Nanobody mutants against the YdhG-like domain-containing protein

The target is the bacterial YdhG-like domain-containing protein.
Target sequence: MTGTKTRSPPAAARARAGTTAAREAPKKAARPVTARAGSEDAAVRIDRLIAGLADWRGATLAGIRRVIREVEPGVIEEWKWMGTPVWSHGGMVALANAHKDKVKLTFFHGARLRDPHGLFNAGLGGNRWRAIDFRQGDAVDTQALRALLREAIDYNATHAVPGSRGSRR
Starting nanobody, numbered sequentially along the chain: QVQLQESGGGLVQAGGSLRLSCAASGSIDRINIMGWYRQAPGKQREFVAISFDETIRYAGSVKGRFTISRDNAKNTVYLQMNSLEPEDTAVYYCNVLDSTREYWGQGTQVTVSA
Every structure described here, and every gain, loss or neutral effect, is a computational estimate and not a measurement.

Asparagine 95 to tyrosine: binding is predicted to improve over the starting nanobody, so this mutant becomes the parent. Residue 95 sits in CDR3. The binder's Asn95 has no steady contact with the target, whereas Tyr95 lies against the target's Trp81 and hydrogen-bonds to it. The likely reason is that an aromatic ring with a hydroxyl suits a tryptophan surface better than a small amide does. The modelled pose also shifts, so some of the effect may arise elsewhere.

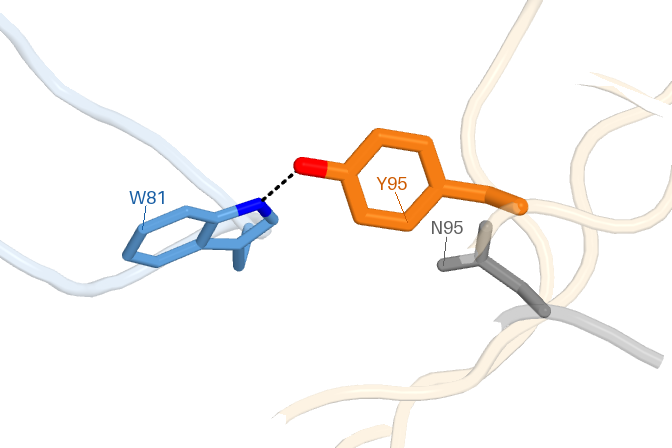
Arginine 57 to asparagine in the binder, with the target's Lys80, Trp81, Met82, Gly83, Thr84 and Asn97; the old side chain is gray, the new one orange and the target's residues blue. Throughout, dashed lines are the polar contacts of just the one model drawn; the discussion ignores those that don't recur across predictions.

Engineered into the parent, the arginine 57 to asparagine mutation is predicted to preserve binding to the target, and the parent stays as it was. Arg57, in CDR2, hydrogen-bonds to the backbone of the target's Trp81 and Gly83 and to Thr84 and Asn97. Asn57 is shorter and keeps only backbone hydrogen bonds, to Trp81 and Met82. Binder Leu97 meanwhile gains contact with the target's Met92, which may offset part of what the arginine gave up.

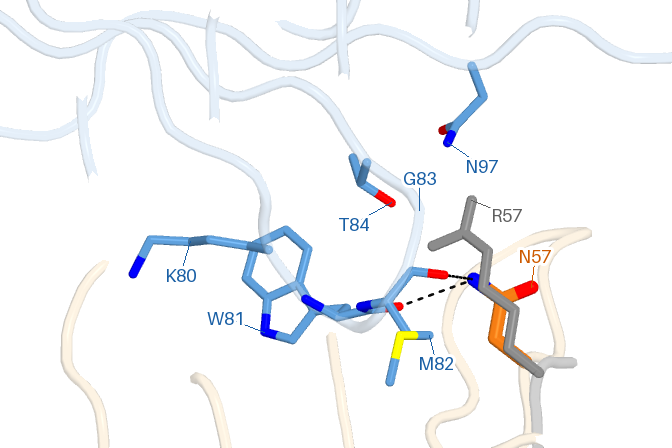
Arginine 57 to asparagine, with the target's Lys80, Trp81, Met82, Gly83, Thr84 and Asn97.

It is through isoleucine 50 to lysine, arginine 57 to lysine and tyrosine 95 to serine that the binder is modified next, and its predicted affinity for the target falls sharply. The parent is retained. In the parent, Ile50 in CDR2 rests on the target's Trp81, Arg57 holds its set of hydrogen bonds, and Tyr95 covers Trp81 from CDR3. The model finds no reliable placement for this mutant, so its new contacts cannot be read. Two of the mutations take greasy or aromatic surface away from Trp81, which probably hurts, but the three arrive together and their shares cannot be separated.

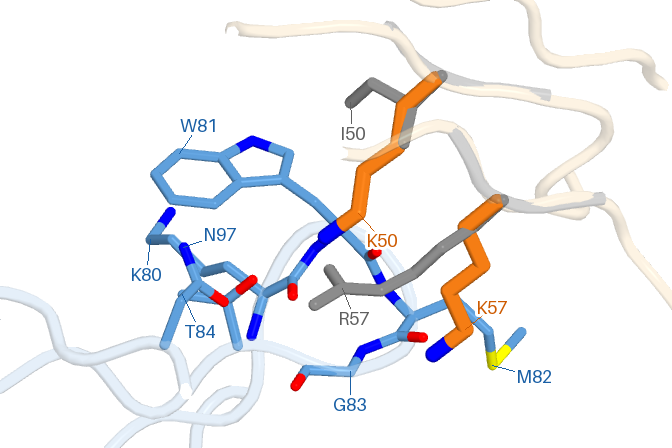
Isoleucine 50 to lysine and arginine 57 to lysine, laid onto the earlier design's pose, with the target's Lys80, Trp81, Met82, Gly83, Thr84 and Asn97.

Assessed next are phenylalanine 52 to asparagine, glutamate 54 to methionine and leucine 97 to asparagine; the binder is predicted to underperform the parent by a wide margin, and the parent stands. Phe52, in CDR2, lies against the target's Trp81 and Asn97. Glu54 touches His99 and forms a salt bridge with Lys102, and Leu97 in CDR3 rests on Trp81 and Trp129. Again the mutant has no dependable modelled pose. The mutations remove two hydrophobic side chains and one charge partner, a plausible joint cause, though none can be singled out.

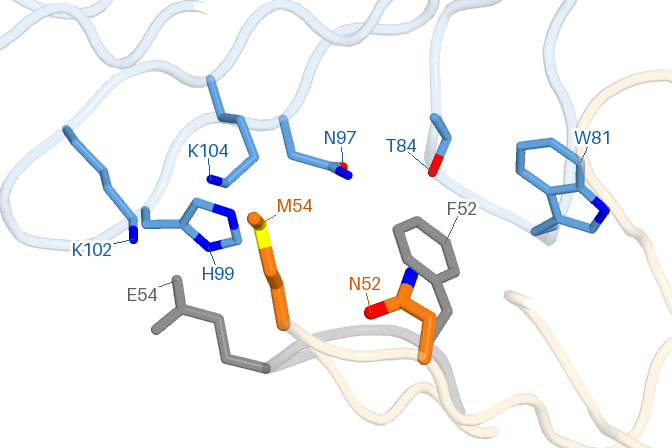
Phenylalanine 52 to asparagine and glutamate 54 to methionine, laid onto the earlier design's pose, with the target's Trp81, Thr84, Asn97, His99, Lys102 and Lys104.

Note on threonine 100 to serine: the mutation is predicted to improve affinity for the target, and it is carried into a new parent. Thr100, in CDR3, lies against the target's Phe108 and His109. Ser100 gives up that packing and hydrogen-bonds to His109. In CDR1, binder Asp29 swaps its salt bridge with the target's Arg128 for hydrogen bonds to the backbone of Asn127 and Arg128. Serine lacks threonine's methyl group, and that smaller size may let the binder settle differently.

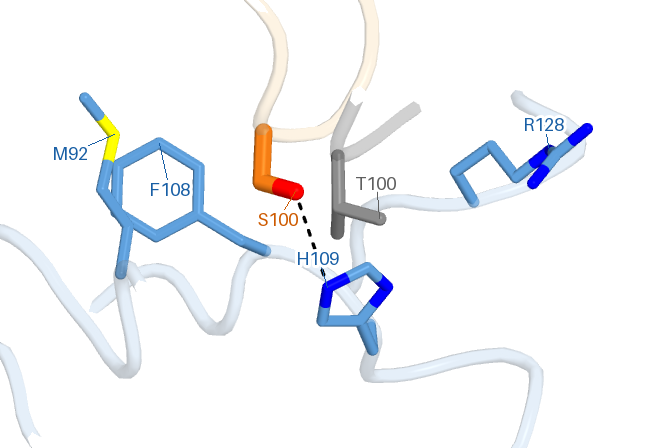
Threonine 100 to serine, with the target's Met92, Phe108, His109 and Arg128.

Arginine 101 to valine: binding is predicted to hold steady versus the parent, which is left unchanged. Residue 101 is in CDR3, but neither the arginine nor the valine makes a steady contact with the target. The pose moves somewhat, yet a position that stays clear of the target would be expected to tolerate a change from charged to greasy.

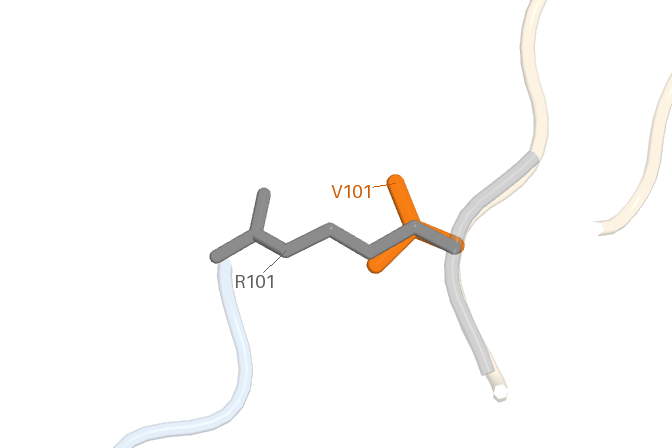
Arginine 101 to valine, with the old binder laid onto the new pose and no target residue close enough to be drawn.

Engineered into the parent, the mutations threonine 55 to serine, isoleucine 56 to threonine and serine 100 to threonine are predicted to loosen binding to the target greatly, and the parent is kept. In CDR2, Thr55 only grazes the target's Asn97 and His99, and Ser55 loses even that; residue 56 has no steady contact before or after. In CDR3, Thr100 returns to Phe108 and His109 and the serine's hydrogen bond disappears. Asp29 goes back to its salt bridge with the target's Arg128 and leaves Asn127. The return of the bulkier threonine is a likely contributor, but the two CDR2 mutations may add to the loss.

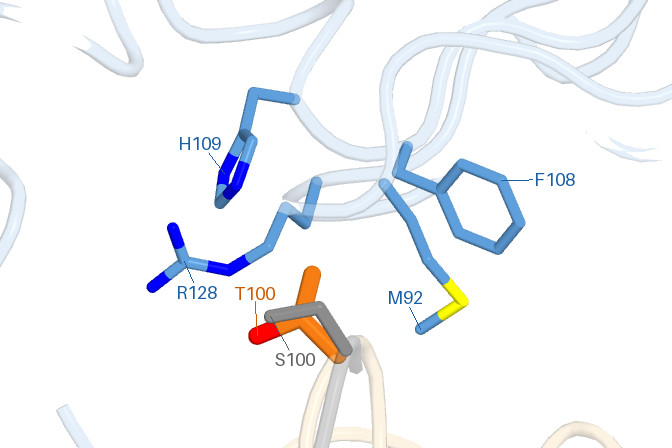
Serine 100 to threonine, with the old binder laid onto the new pose and the target's Met92, Phe108, His109 and Arg128.

It is through isoleucine 33 to proline, tyrosine 58 to arginine and tyrosine 95 to phenylalanine that the binder is modified here, and its predicted affinity for the target drops heavily. The parent remains. Ile33, in CDR1, touches the target's Trp81 and Trp129, while Pro33 reaches only Trp81. Residue 58, in CDR2, has no steady contact either way. Phe95 lacks the tyrosine hydroxyl, so the hydrogen bond to Trp81 goes, and the ring now has only marginal contact there. Weaker cover of the two tryptophans fits the result, without showing which mutation matters most.

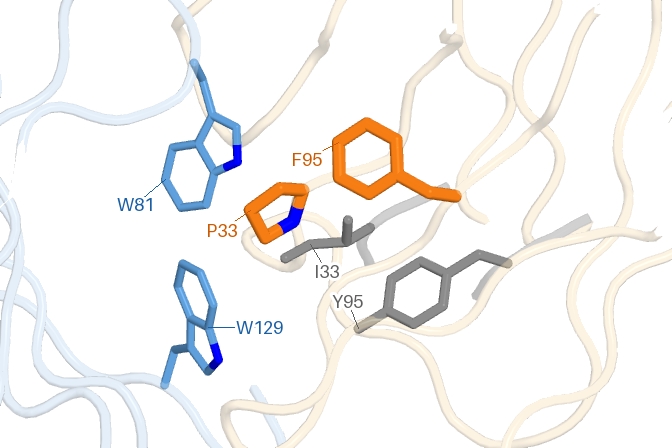
Isoleucine 33 to proline and tyrosine 95 to phenylalanine, with the target's Trp81 and Trp129.

Assessed on its own, leucine 97 to glutamate gives a binder predicted to fall far short of the parent, which is retained. Leu97 is in CDR3 and nestles among the target's Trp81, Met92, Phe108 and Trp129. Glu97 finds a salt bridge with Lys80 and a hydrogen bond to Trp81, but loses its contact with Met92, Phe108 and Trp129. The new charge pairing evidently does not make up for the loss, probably because a charged side chain is a poor match for a greasy pocket.

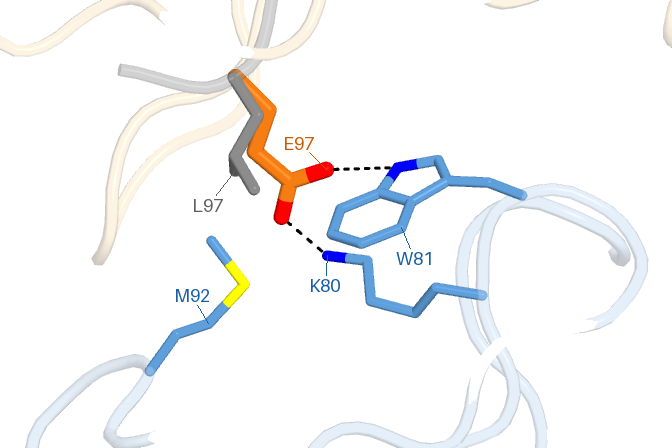
Leucine 97 to glutamate, with the old binder laid onto the new pose and the target's Lys80, Trp81 and Met92.

Note on phenylalanine 52 to leucine: the mutation is predicted to weaken affinity for the target severely, and the parent does not change. Phe52, in CDR2, spans the target's Trp81 and Asn97. Leu52 still touches Trp81 but no longer reaches Asn97. Asp29 also trades its Asn127 contacts for a salt bridge with Arg128. Leucine is hydrophobic too, so the loss seems to reflect the missing size and aromaticity of the phenylalanine ring.

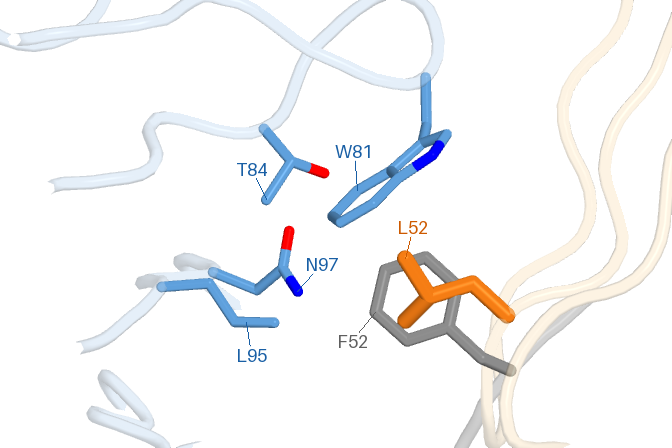
Phenylalanine 52 to leucine, with the target's Trp81, Thr84, Leu95 and Asn97.

Isoleucine 56 to threonine, tyrosine 95 to proline and leucine 97 to isoleucine: binding is predicted to deteriorate badly versus the parent, which stays in place. Residue 56 again has no steady contact before or after. Pro95 loses the target altogether, giving up the hydrogen bond and ring contact with Trp81. Ile97 keeps Trp81 but not Met92, Phe108 or Trp129. CDR3 therefore grips less of the target's hydrophobic surface, a reasonable explanation that cannot be divided between positions 95 and 97.

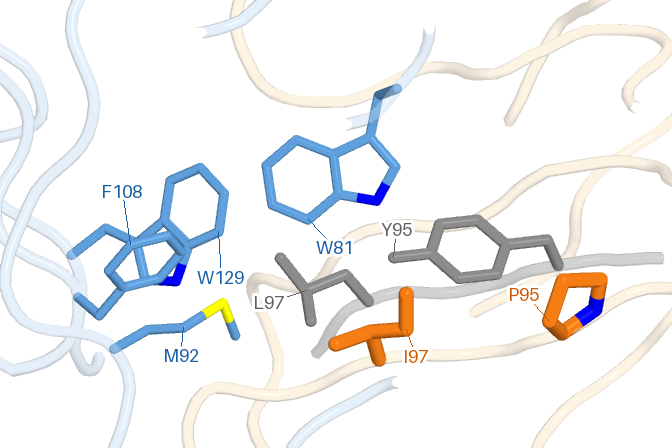
Tyrosine 95 to proline and leucine 97 to isoleucine, with the target's Trp81, Met92, Phe108 and Trp129.

Engineered into the parent, the mutations phenylalanine 52 to leucine, leucine 97 to tyrosine and serine 99 to phenylalanine are predicted to loosen binding to the target by a large margin, so the parent holds. Leu52 touches the target's Trp81 and Thr84 but not Asn97. Tyr97 keeps Trp81, Met92 and Phe108 and loses Trp129. In CDR3, Ser99 lies against Arg128 and its backbone hydrogen-bonds to Trp129; Phe99 instead rests on Leu95, Thr106, Phe108 and Trp129. Phenylalanine 52 to leucine is already predicted to be costly alone, and the new aromatic contacts do not rescue it.

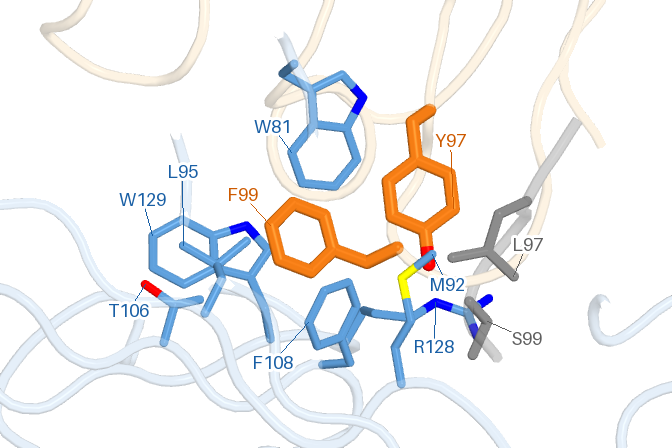
Leucine 97 to tyrosine and serine 99 to phenylalanine, with the target's Trp81, Met92, Leu95, Thr106, Phe108, Arg128 and Trp129.

It is through arginine 30 to serine, isoleucine 31 to leucine and serine 99 to glycine that the binder is modified, and its predicted affinity for the target rises. All three mutations go into the new parent. In CDR1, Arg30 gives up a hydrogen bond to the backbone of the target's Gly125, and Ser30 makes only slight contact with Gly125 and Gly126. Leu31 keeps Gly123 and Gly126 but not Trp129. In CDR3, Gly99 loses the side-chain contact with Arg128 while its backbone still hydrogen-bonds to Trp129. Elsewhere, the backbone of Ser27 gains a hydrogen bond to Arg128, and Asp29 and Asp98 both come to rest against that arginine. Closer acidic side chains around a positive charge may help, but the local contacts do not show which mutation is responsible.

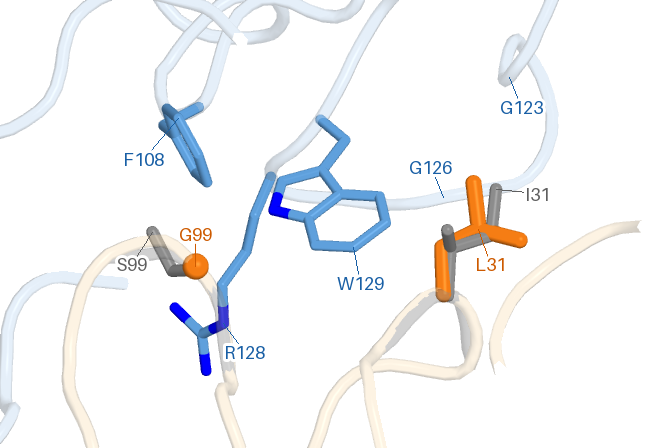
Isoleucine 31 to leucine and serine 99 to glycine, with the old binder laid onto the new pose and the target's Phe108, Gly123, Gly126, Arg128 and Trp129.

Assessed together are leucine 31 to phenylalanine, phenylalanine 52 to threonine and aspartate 53 to phenylalanine; the binder is predicted to underperform the parent, which is kept. Phe31 holds on to the target's Gly123 and Gly126 and adds Gly125. Thr52 loses all steady contact, where Phe52 covers Trp81, Leu95 and Asn97. Phe53, also in CDR2, loses the salt bridge that Asp53 makes with Lys104, although neighbouring Glu54 picks up that lysine. The lost aromatic cover at position 52 is a likely part of the cause, with the other shares unresolved.

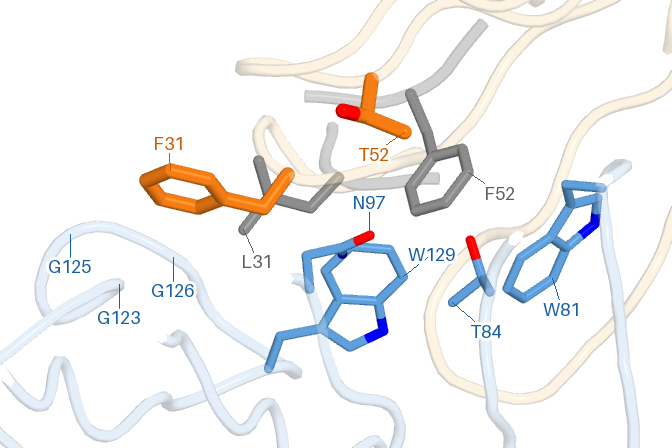
Leucine 31 to phenylalanine and phenylalanine 52 to threonine, with the target's Trp81, Thr84, Asn97, Gly123, Gly125, Gly126 and Trp129.

Note on asparagine 32 to methionine, glutamate 54 to aspartate and threonine 55 to histidine: the set is predicted to weaken affinity for the target strongly, and the parent goes forward unaltered. Local contacts look fuller, not poorer. Met32, in CDR1, lies against the target's Thr106 and Trp129, His55 sits on Asn97 and His99, and Asp54 keeps the salt bridge with Lys102. The losses are in CDR1, where the Ser27 backbone hydrogen bond to Arg128 and Asp29's hydrogen bond to the Asn127 backbone both vanish. Larger side chains at 32 and 55 may push the binder out of its preferred position, though the contacts do not prove it.

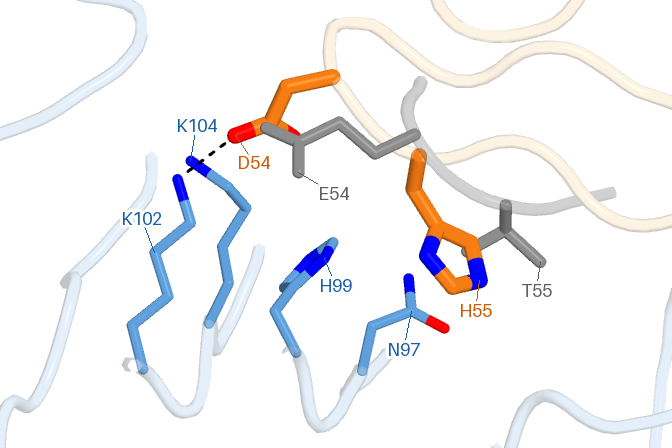
Glutamate 54 to aspartate and threonine 55 to histidine, with the target's Asn97, His99, Lys102 and Lys104.

Glycine 26 to asparagine, aspartate 29 to asparagine and serine 100 to methionine: binding is predicted to deteriorate markedly versus the parent, and the parent is retained. Residue 26, in CDR1, has no steady contact before or after. Asn29 only skims the target's Gly126 and Asn127, where Asp29 hydrogen-bonds to Asn127 and also touches Arg128. Met100 exchanges the serine's hydrogen bond to His109 for broad contact with Gly91, Met92, Phe108, His109 and Val161. Losing the negative charge near Arg128 may matter, as may the bulk of the methionine; the mutant does not separate them.

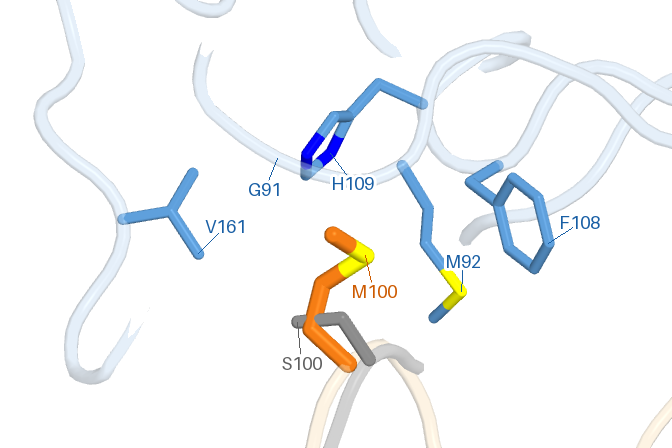
Serine 100 to methionine, with the old binder laid onto the new pose and the target's Gly91, Met92, Phe108, His109 and Val161.

Engineered into the parent, the asparagine 32 to tyrosine mutation is predicted to loosen binding to the target considerably, and the parent stays. Asn32, in CDR1, makes only light contact with the target's Trp129, while Tyr32 lies firmly against it. Asp29 and Glu54 also gain salt bridges, with Arg128 and Lys104. Against that, the Ser27 backbone hydrogen bond to Arg128 and Asp29's hydrogen bond to the Asn127 backbone are lost. The contact changes alone do not settle the matter, but tyrosine's greater size may displace the CDR1 loop.

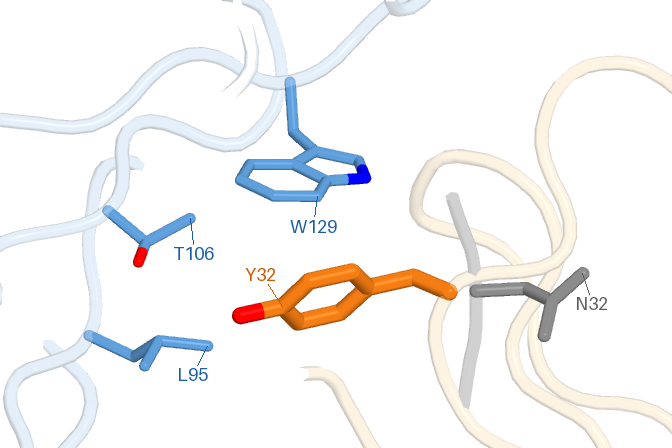
Asparagine 32 to tyrosine, with the old binder laid onto the new pose and the target's Leu95, Thr106 and Trp129.

It is through aspartate 29 to serine that the binder is modified, and its affinity for the target is predicted to fall, leaving the parent in place. Asp29 rests against the target's Gly126, Asn127 and Arg128 and hydrogen-bonds to Asn127, both to its side chain and to its backbone. Ser29 keeps hydrogen bonds to Asn127 and Arg128 but loses the packing, and Leu31 and Asp98 lose contacts with Gly126 and Arg128. The likely reason is that serine is smaller and carries no negative charge to face the arginine.

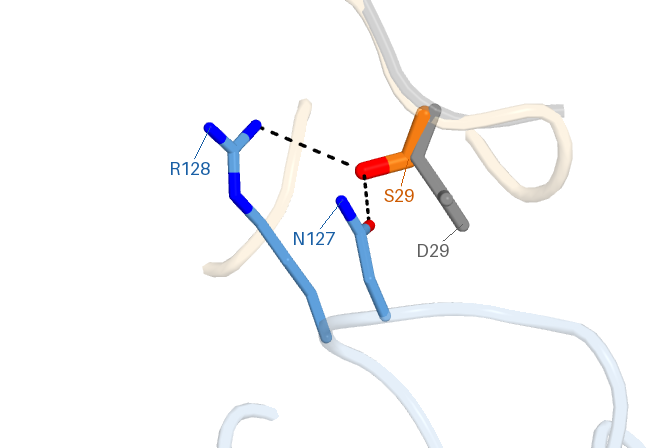
Aspartate 29 to serine, with the old binder laid onto the new pose and the target's Asn127 and Arg128.

The best design overall is the last parent, which carries asparagine 95 to tyrosine, threonine 100 to serine, arginine 30 to serine, isoleucine 31 to leucine and serine 99 to glycine. It is predicted to bind far better than the starting nanobody.
Final nanobody: QVQLQESGGGLVQAGGSLRLSCAASGSIDSLNIMGWYRQAPGKQREFVAISFDETIRYAGSVKGRFTISRDNAKNTVYLQMNSLEPEDTAVYYCYVLDGSREYWGQGTQVTVSA

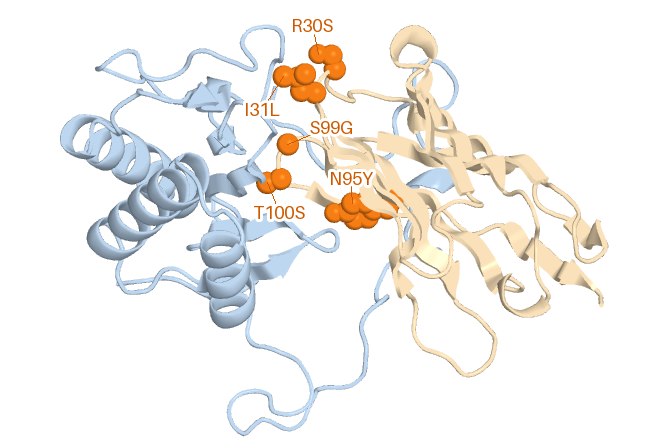
The whole final complex, with the target in pale blue, the binder in pale orange and the side chains that differ from the start as orange spheres.

What the predictions favor is a binder that covers the target's Trp81 with hydrophobic and aromatic side chains. Position 52 wants phenylalanine: leucine alone is predicted to be costly, and asparagine and threonine appear only in losing combinations. Position 95 favors tyrosine, which is better than asparagine on its own, while serine, phenylalanine and proline all occur in weaker mixed mutants. Position 97 favors leucine, set among Trp81, Met92 and Phe108; glutamate there is clearly disfavored, and asparagine, isoleucine and tyrosine do poorly in company. Ile33 and Ile50 also touch Trp81, but their replacements were never tried alone.

Around the target's basic residues, the predictions favor acidic side chains. Asp29 is preferred to serine beside Asn127 and Arg128, and its exact placement seems to matter, since a salt bridge with Arg128 recurs in several weaker mutants. Asp53 and Glu54 pair with Lys104 and Lys102, although their importance is seen only through combined mutations.

Small side chains look best where the fit is close. Serine is favored over threonine at position 100, and asparagine over tyrosine at 32, even though the tyrosine gains contact. Glycine at 99 comes with an improvement, but alongside two other mutations. Positions 57 and 101 are more forgiving, at least toward asparagine and valine respectively. The main things to avoid are charge in the hydrophobic pocket, shrinking the ring at 52, and adding bulk merely because it creates more contact.